Interviewer: The target is a ketosteroid isomerase homolog from Bacteroidota.

Target sequence: MKIQRFKSIALILLISGFYFNTMAQTKEEQTIRKLEGLESQAVLKGDIAALLNTYWSPELVVNNPANIVVTRPQIVELIKSGKIAYTIFEKFIEKISIIGNTAIVMGREEVKPEKATDHAGKTVIRRYTNIWMKLDDKWELVGRQATISSVQ

Starting binder: SDPQAELDALDDEEYELVLYQIFQRIMNQAEAQGVPEDERPDFIRSFLAERGITDPDFINLMLNMFEYKKENGGFRVEEFFALQ

Predicted structure:
């Protein structure tokens, strides 16, 4: 099936959501929503190459759900050892705040960890913050916090 | 801004993500209303119908996303669209 035939429907749904419930999104907000989704898909796939080359700054630091601050090389080791692995990783953005070349994203996440990840097999709700910075016309994730609010 | 031009400029992966994000927004609405999982297919149909969207192929795309997520325990966008 050619999915391109749905463009007018997709446009109607995107516009009516913005028109009835929120102010018009800036181009930067649309870009940040896209990057949040693409980064989530890369995490779900365990696609280390995409994470390092496209989404994550070399300077990335994360205040993680285990209450430990980890650097980008440490996060890569956690993925390789199965300590960051999910069957569900969904973000529910509540706010995007863009200030110059910095974007701050806040909301909640629903995850279902697997393998050697803490709470494997359970549903985990997290509150999160992502900080993206634009350098040389490229947005990269530079900071993140994710804190567990419930485990079910 | 020109939403039509921005949508037309997306590559295939980006456009597939937009379609998935529409599905996610529908599911967020179902969750906010407390719609049980077994009632979500009817919720999808009603949500789209209320917005004038009756194209059976688009409705089936959203229903297929629901079934894929239910059966696989997650949603890998690239893999889903390879099956379509």
């Amino acid at each position: 099936m050619k999915i391109q035939r749905f463009k007018s429907i997709a446009l109607i749904l995107l516009i009516s959501g913005f028109y009835f419930n929120t102010m018009a999104q800036t181009k930067e907000e649309q870009t940040i929503r896209k990057l949040e989704g693409l980064e989530s898909q890369a995490v779900l796939k365990g696609d280390i190459a995409a994470l390092l080359n496209t989404y994550w700054s070399p300077e990335l630091v994360v205040n993680n759900p285990a209450n430990i601050v980890v650097t980008r090389p440490q996060i890569v080791e956690l993925i390789k050892s199965g300590k960051i692995a999910y069957t569900i990783f969904e973000k529910f953005i509540e706010k995007i705040s863009i200030i110059g070349n910095t974007a701050i994203v806040m909301g909640r996440e629903e995850v279902k960890p697997e393998k050697a990840t803490d709470h494997a097999g359970k549903t985990v709700i997290r509150r999160y913050t992502n900080i993206w910075m634009k350098l040389d016309d490229k947005w990269e994730l530079v900071g993140r916090q994710a804190t567990i609010s419930s485990v079910q | 801004s020109d939403p039509q031009a921005e949508l037309d400029a997306l590559d295939d992966e980006e456009y597939e993500l937009v379609l998935y994000q529409i599905f996610q927004r529908i599911m967020n609405q179902a969750e906010a209303q407390g719609v049980p999982e077994d009632e979500r297919p009817d919720f999808i149909r009603s949500f789209l119908a209320e917005r004038g969207i009756t194209d059976p192929d688009f409705i089936n795309l959203m229903l297929n996303m629901f079934e894929y997520k239910k059966e696989n325990g997650g949603f890998r966008v690239e893999e889903f669209f390879a099956l379509q």

Designer: All structures and outcomes here are computed, so they are plausible predictions that no measurement has verified.

Interviewer: What do the binder mutations L17->T, I53->K and E78->G do together?

Designer: The modelled interface deteriorates. The changes fall in helix 2, a loop and helix 5, respectively. Neither this mutant nor the starting binder docks convincingly, so contacts cannot explain the difference.

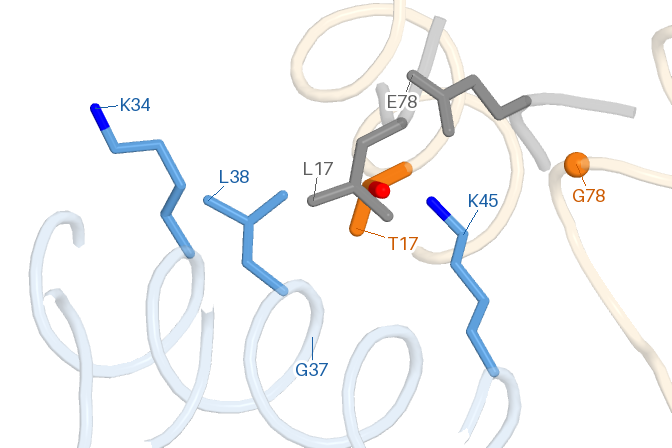
L17->T and E78->G with target K34, G37, L38 and K45; old side chains are gray, new ones orange and target residues blue. These views use one predicted model apiece and draw its polar contacts as dashes; some don't hold up in repeat predictions, and the text doesn't count them.

Interviewer: What about D55->Y in a loop, with K69->Y in helix 4?

Designer: This pair is expected to reduce affinity. Two charges give way to aromatic rings, but the placement stays uncertain, and the starting binder remains the current lead.

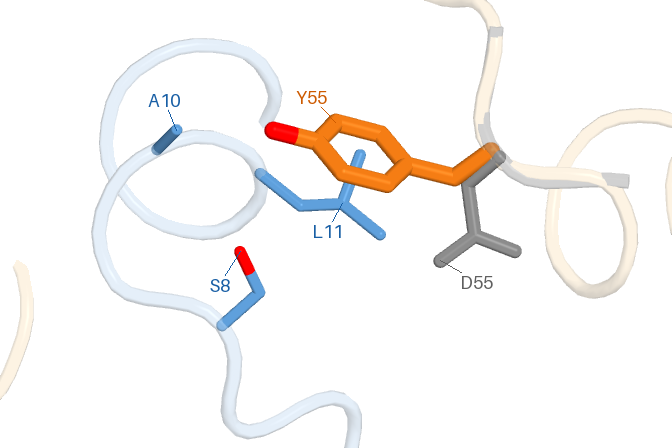
D55->Y with target S8, A10 and L11, the old binder overlaid on the new pose.

Interviewer: And E13->T and L17->Y in helix 2, plus F58->M in helix 4?

Designer: The modelled interface deteriorates, again without a reliable pose to show why.

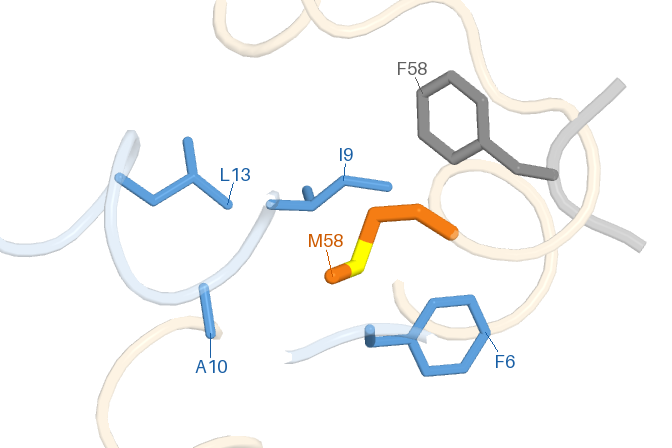
F58->M with target F6, I9, A10 and L13.

Interviewer: How does F47->Y fare in helix 3?

Designer: Predicted affinity is essentially unchanged. The added hydroxyl leaves the docking unresolved, and the mutation is not kept.

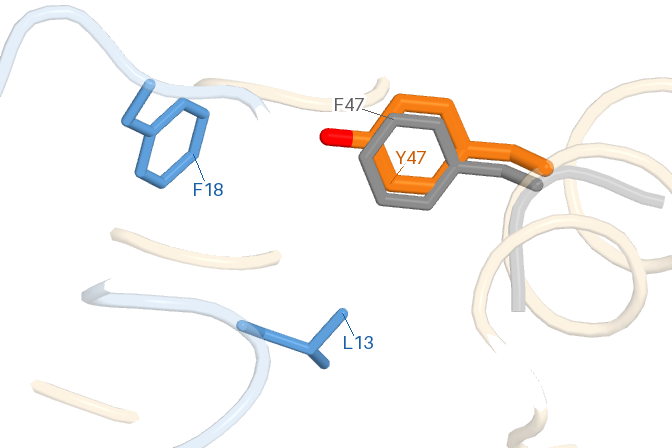
F47->Y with target L13 and F18.

Interviewer: What happens with E13->I and F58->A?

Designer: The modelled interface improves greatly, making this the current lead. A defined pose emerges, although I13 only grazes target L38 and A58 only brushes target I9. Shedding a charge and a bulky ring may let neighbouring surfaces meet, but neither mutation can be credited alone.

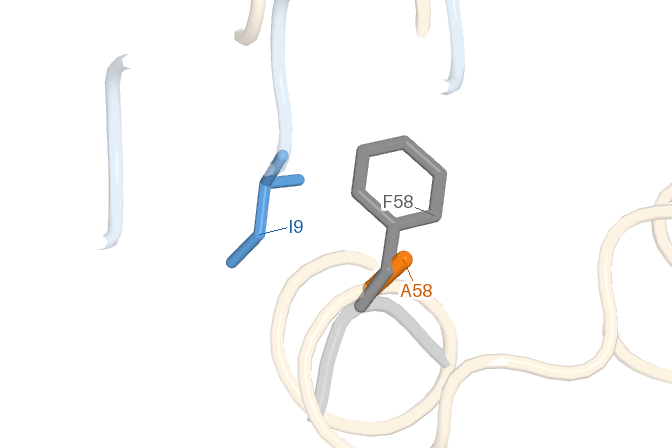
F58->A with target I9, the old binder overlaid on the new pose.

Interviewer: What about E78->R and F81->Q, both in helix 5?

Designer: They are expected to reduce affinity sharply. In the current lead, E78 forms a salt bridge with target K45, and F81 rests against target F6. The mutant has no dependable pose, plausibly because it reverses a complementary charge and replaces a nonpolar ring with a polar amide.

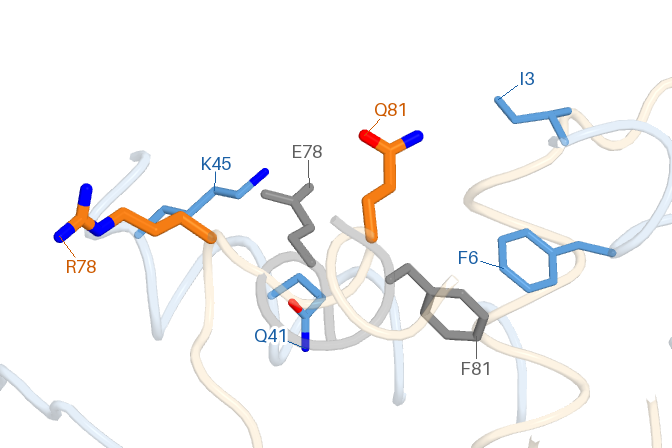
E78->R and F81->Q with target I3, F6, Q41 and K45, the mutant overlaid on the earlier pose.

Interviewer: And L7->K in helix 1?

Designer: The modelled interface deteriorates. Leucine nestles against target A10, L11 and L14, whereas lysine finds no stable partner, probably because its charge suits that greasy patch poorly. Helix 2 also loses packing against target F6, L38 and Q41.

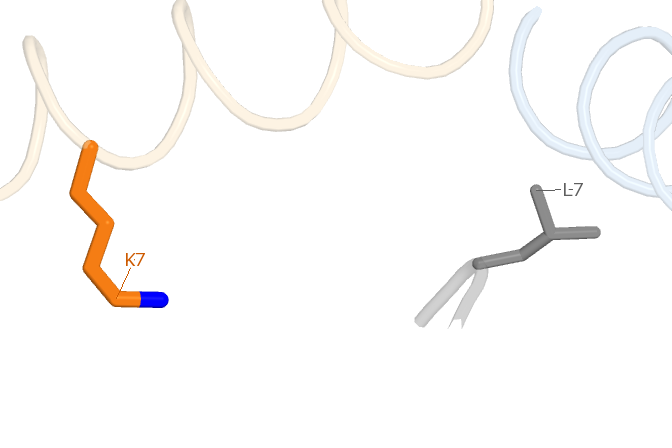
L7->K, the old binder overlaid on the new pose, with no target residue close enough to draw.

Interviewer: What comes of L61->I in helix 4 with R76->E in a loop?

Designer: The combination is expected to reduce affinity. I61 keeps target F6 but loses I9. R76 lies against target L44 and I88 and hydrogen-bonds to the T87 backbone; glutamate cannot donate that bond and sits by target L38 and Q41 instead. The binder shifts, gaining hydrogen bonds to target Q30 but pulling its L7 off the nonpolar patch.

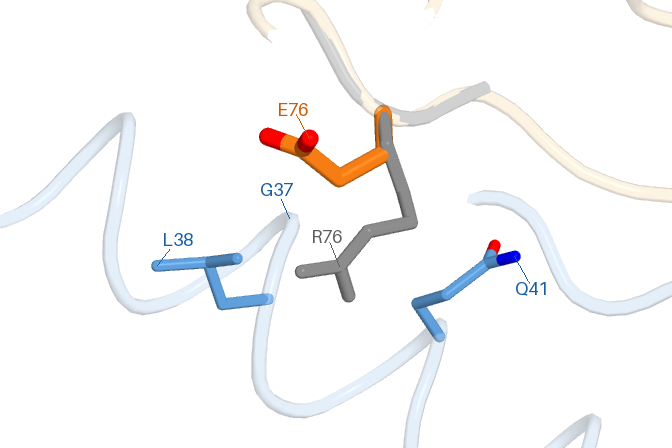
R76->E with target G37, L38 and Q41, the old binder overlaid on the new pose.

Interviewer: How about R25->Q in helix 2 with R76->P?

Designer: The modelled interface deteriorates badly, and no trustworthy pose remains. Glutamine removes a positive charge near target R33, which might seem helpful. However, proline cannot supply arginine's hydrogen bond and constrains the loop, which may outweigh any relief.

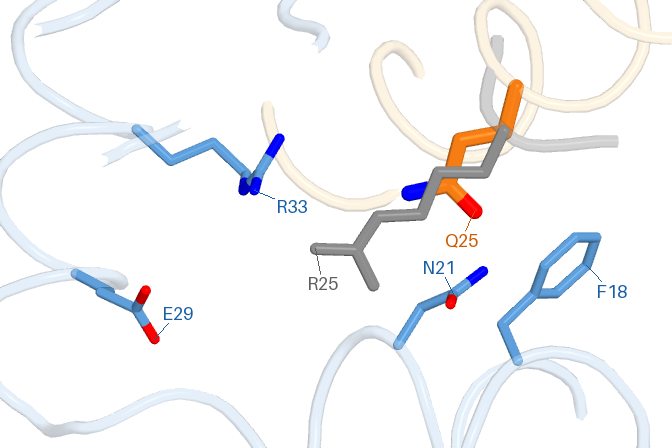
R25->Q with target F18, N21, E29 and R33.

Interviewer: What does Q4->V do in helix 1?

Designer: It is expected to enhance affinity and joins the current lead. Glutamine hardly reaches target L11, while valine packs against target L13, likely a better match for its nonpolar side chain. As the pose shifts, binder L7 moves onto target I12, and binder Q21 and Q84 gain hydrogen bonds to target Y19 and R5, respectively.

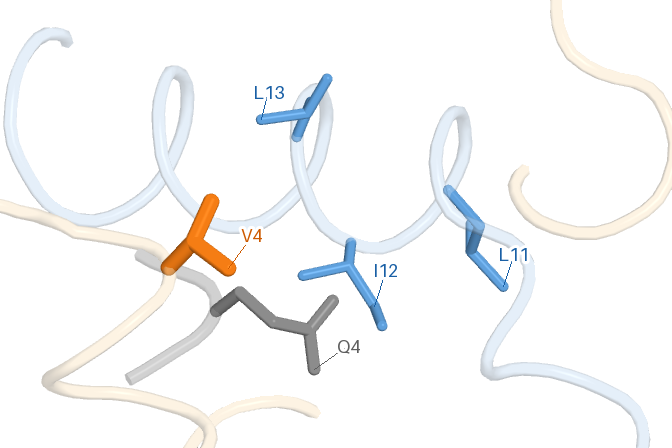
Q4->V with target L11, I12 and L13.

Interviewer: And the loop mutation G74->I?

Designer: The modelled interface deteriorates severely. Glycine only skims target I88 and E90, yet with isoleucine the docking becomes uncertain. The loop may need glycine's small size or backbone freedom.

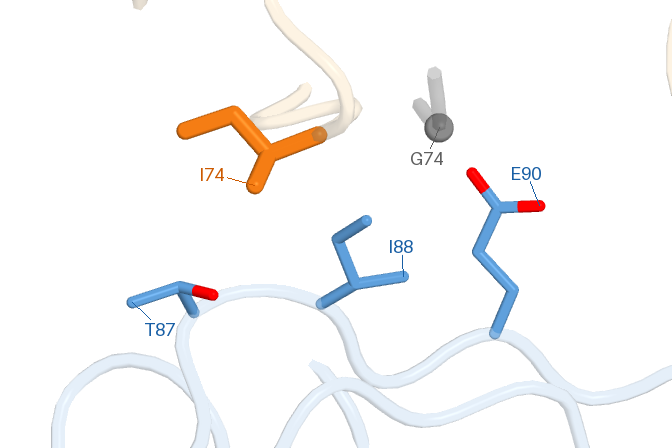
G74->I with target T87, I88 and E90.

Interviewer: What about E6->I in helix 1 and N72->E in helix 4?

Designer: A large reduction in affinity is expected. E6 lies against target F20 and forms a salt bridge with target K27; isoleucine holds neither. Position 72 remains at the fringe of target K112. The binder shifts, losing its V4 contact with target L13. The missing salt bridge is a plausible cause, though it is not isolated.

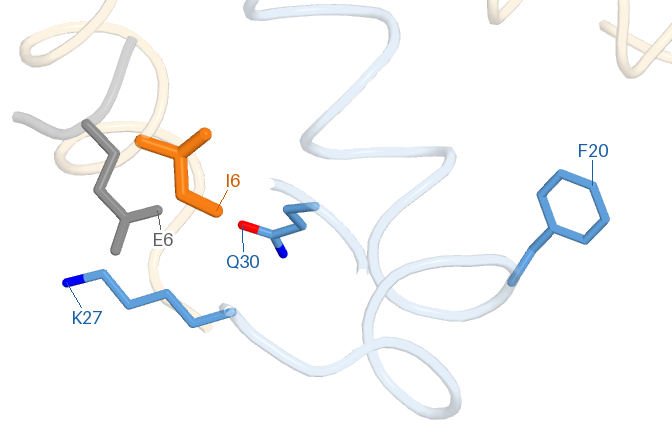
E6->I with target F20, K27 and Q30.

Interviewer: How do P3->F in helix 1, R25->L and F47->Y fare together?

Designer: The modelled interface improves, and all three enter the current lead. F3 covers target S16 and F20 as proline does, but offers a broader aromatic surface. L25 keeps target M23 without placing a positive charge near target R33, and Y47 stays on target F18. Elsewhere, binder D12 takes over target I3 from binder Y15, which gains packing and a hydrogen bond at target F6. Better packing and less repulsion may both contribute.

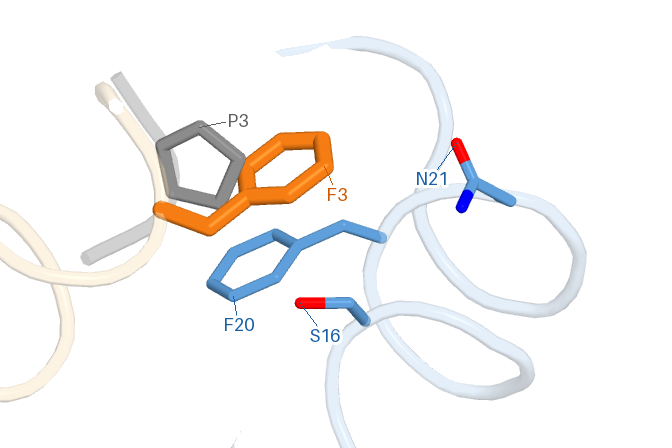
P3->F with target S16, F20 and N21.

Interviewer: And D55->E?

Designer: The modelled interface holds about level, so D55 stays. Either acid rests against target A10, suggesting that the extra length offers little, and binder L61 loses touch with target F6.

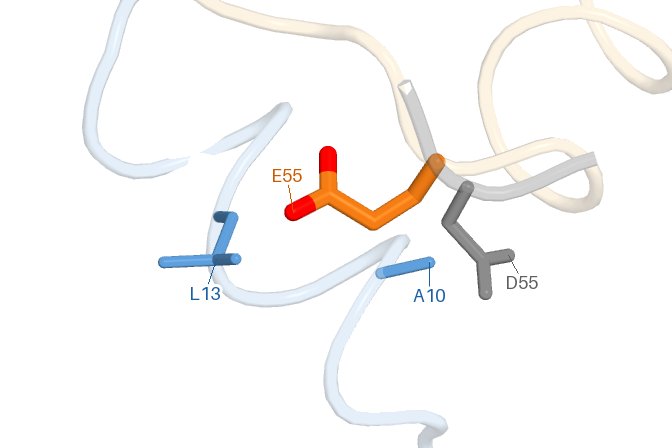
D55->E with target A10 and L13.

Interviewer: What does G73->H do in its loop?

Designer: Affinity is expected to fall. The backbone hydrogen bond to target K112 survives, but binder V18 and I22 leave target Y19, and binder L7 leaves target F20. Although binder F3 picks up target Y19, the larger residue seems to disturb packing at a distance.

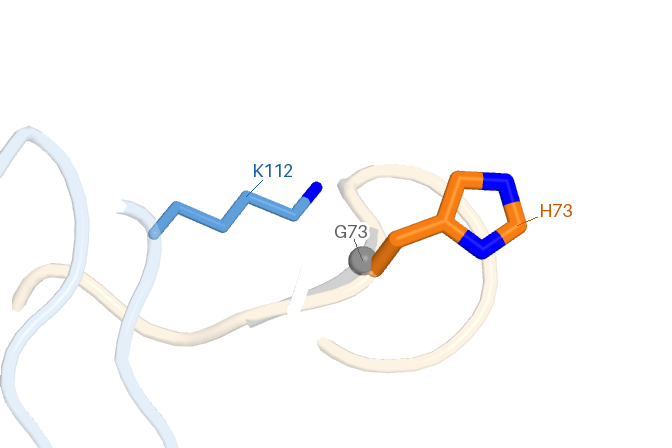
G73->H with target K112.

Interviewer: And nearby, F75->Y?

Designer: The modelled interface deteriorates. Both rings lie against target E90 and keep the backbone hydrogen bond, so local contacts do not explain it. Farther away, binder F3 trades target F20 for I15 and Y19, and binder L7 loses target I12 and F20.

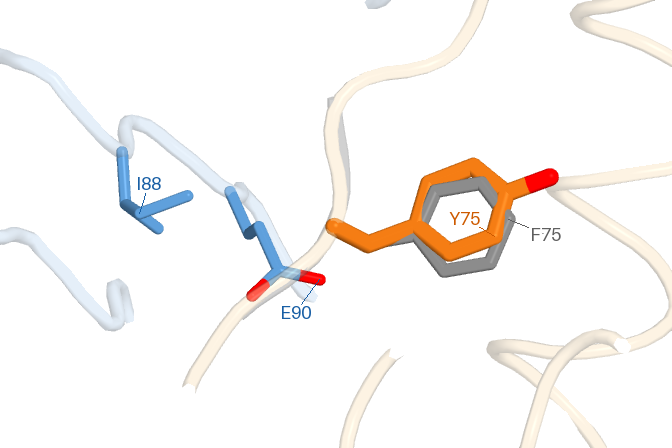
F75->Y with target I88 and E90.

Interviewer: What about D12->V in helix 2 with R76->Q?

Designer: These are expected to reduce affinity substantially. Valine keeps aspartate's contact with target I3, but the shorter glutamine only grazes target T87 and I88, without arginine's hydrogen bond. Binder Y15 and N28 also lose hydrogen bonds to target F6 and R108, respectively. Every mutant replacing R76 falls behind, suggesting that it matters, though each carries another mutation.

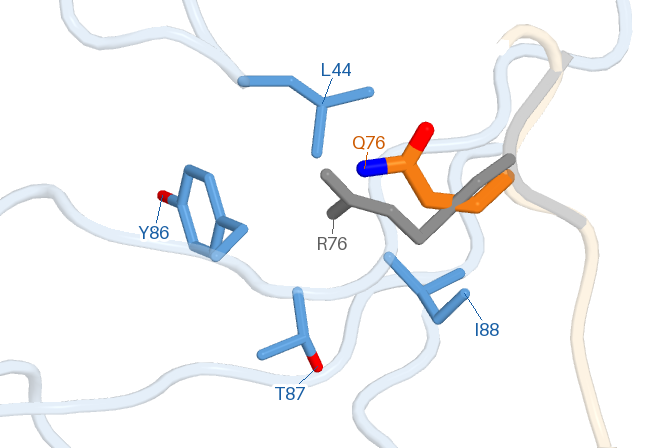
R76->Q with target L44, Y86, T87 and I88.

Interviewer: What happens with E6->D, L25->K and G74->K?

Designer: The modelled interface deteriorates markedly. D6 keeps the salt bridge to target K27 but loses F20, K25 moves from target M23 to F18, and K74 meets target T87. The pose shifts, and binder F3 and L7 also leave target F20. A new salt bridge from binder E14 to target K34 apparently cannot compensate.

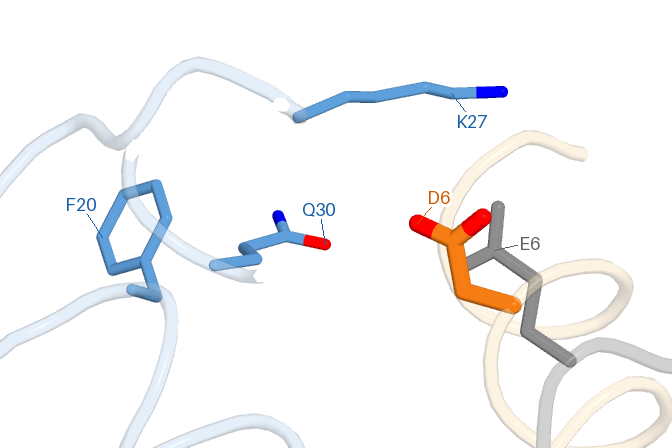
E6->D with target F20, K27 and Q30.

Interviewer: Which design comes out best overall?

Designer: The one carrying P3->F, Q4->V, E13->I, R25->L, F47->Y and F58->A. Its modelled interface is confident and greatly improved over the start.

Final binder: SDFVAELDALDDIEYELVLYQIFQLIMNQAEAQGVPEDERPDFIRSYLAERGITDPDAINLMLNMFEYKKENGGFRVEEFFALQ

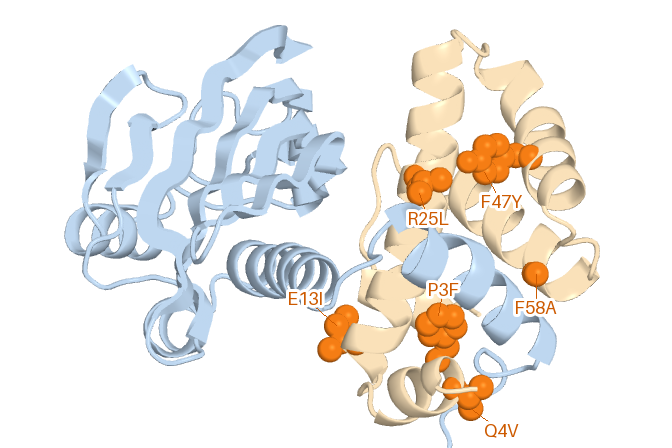
The whole final complex, with the target pale blue, the binder pale orange and side chains differing from the start as orange spheres.

Interviewer: So what does this target want from a binder?

Designer: The predictions favor nonpolar coverage of the target's N-terminal stretch. Binder F3 and L7 meet target F20; V18, L19 and I22 gather around target I15; Y47 and I53 cover target F18; L25 meets target M23; and L61 and F81 meet target F6. Valine is favored at binder position 4, and isoleucine at 13 together with alanine at 58.

Around that packing, they favor complementary charges: binder E6 with target K27, binder E78 with target K45, and binder K69 with target E90 and E110. The binder's loop does best with G73, G74, F75 and R76, which follow the target's strands, largely through hydrogen bonds involving backbone atoms.

They argue against lysine at position 7, bulk at the loop glycines and tyrosine at 75. Less certainly, since those mutations come in combinations, they disfavor a positive charge at 25 and replacing E6, R76, E78 or F81.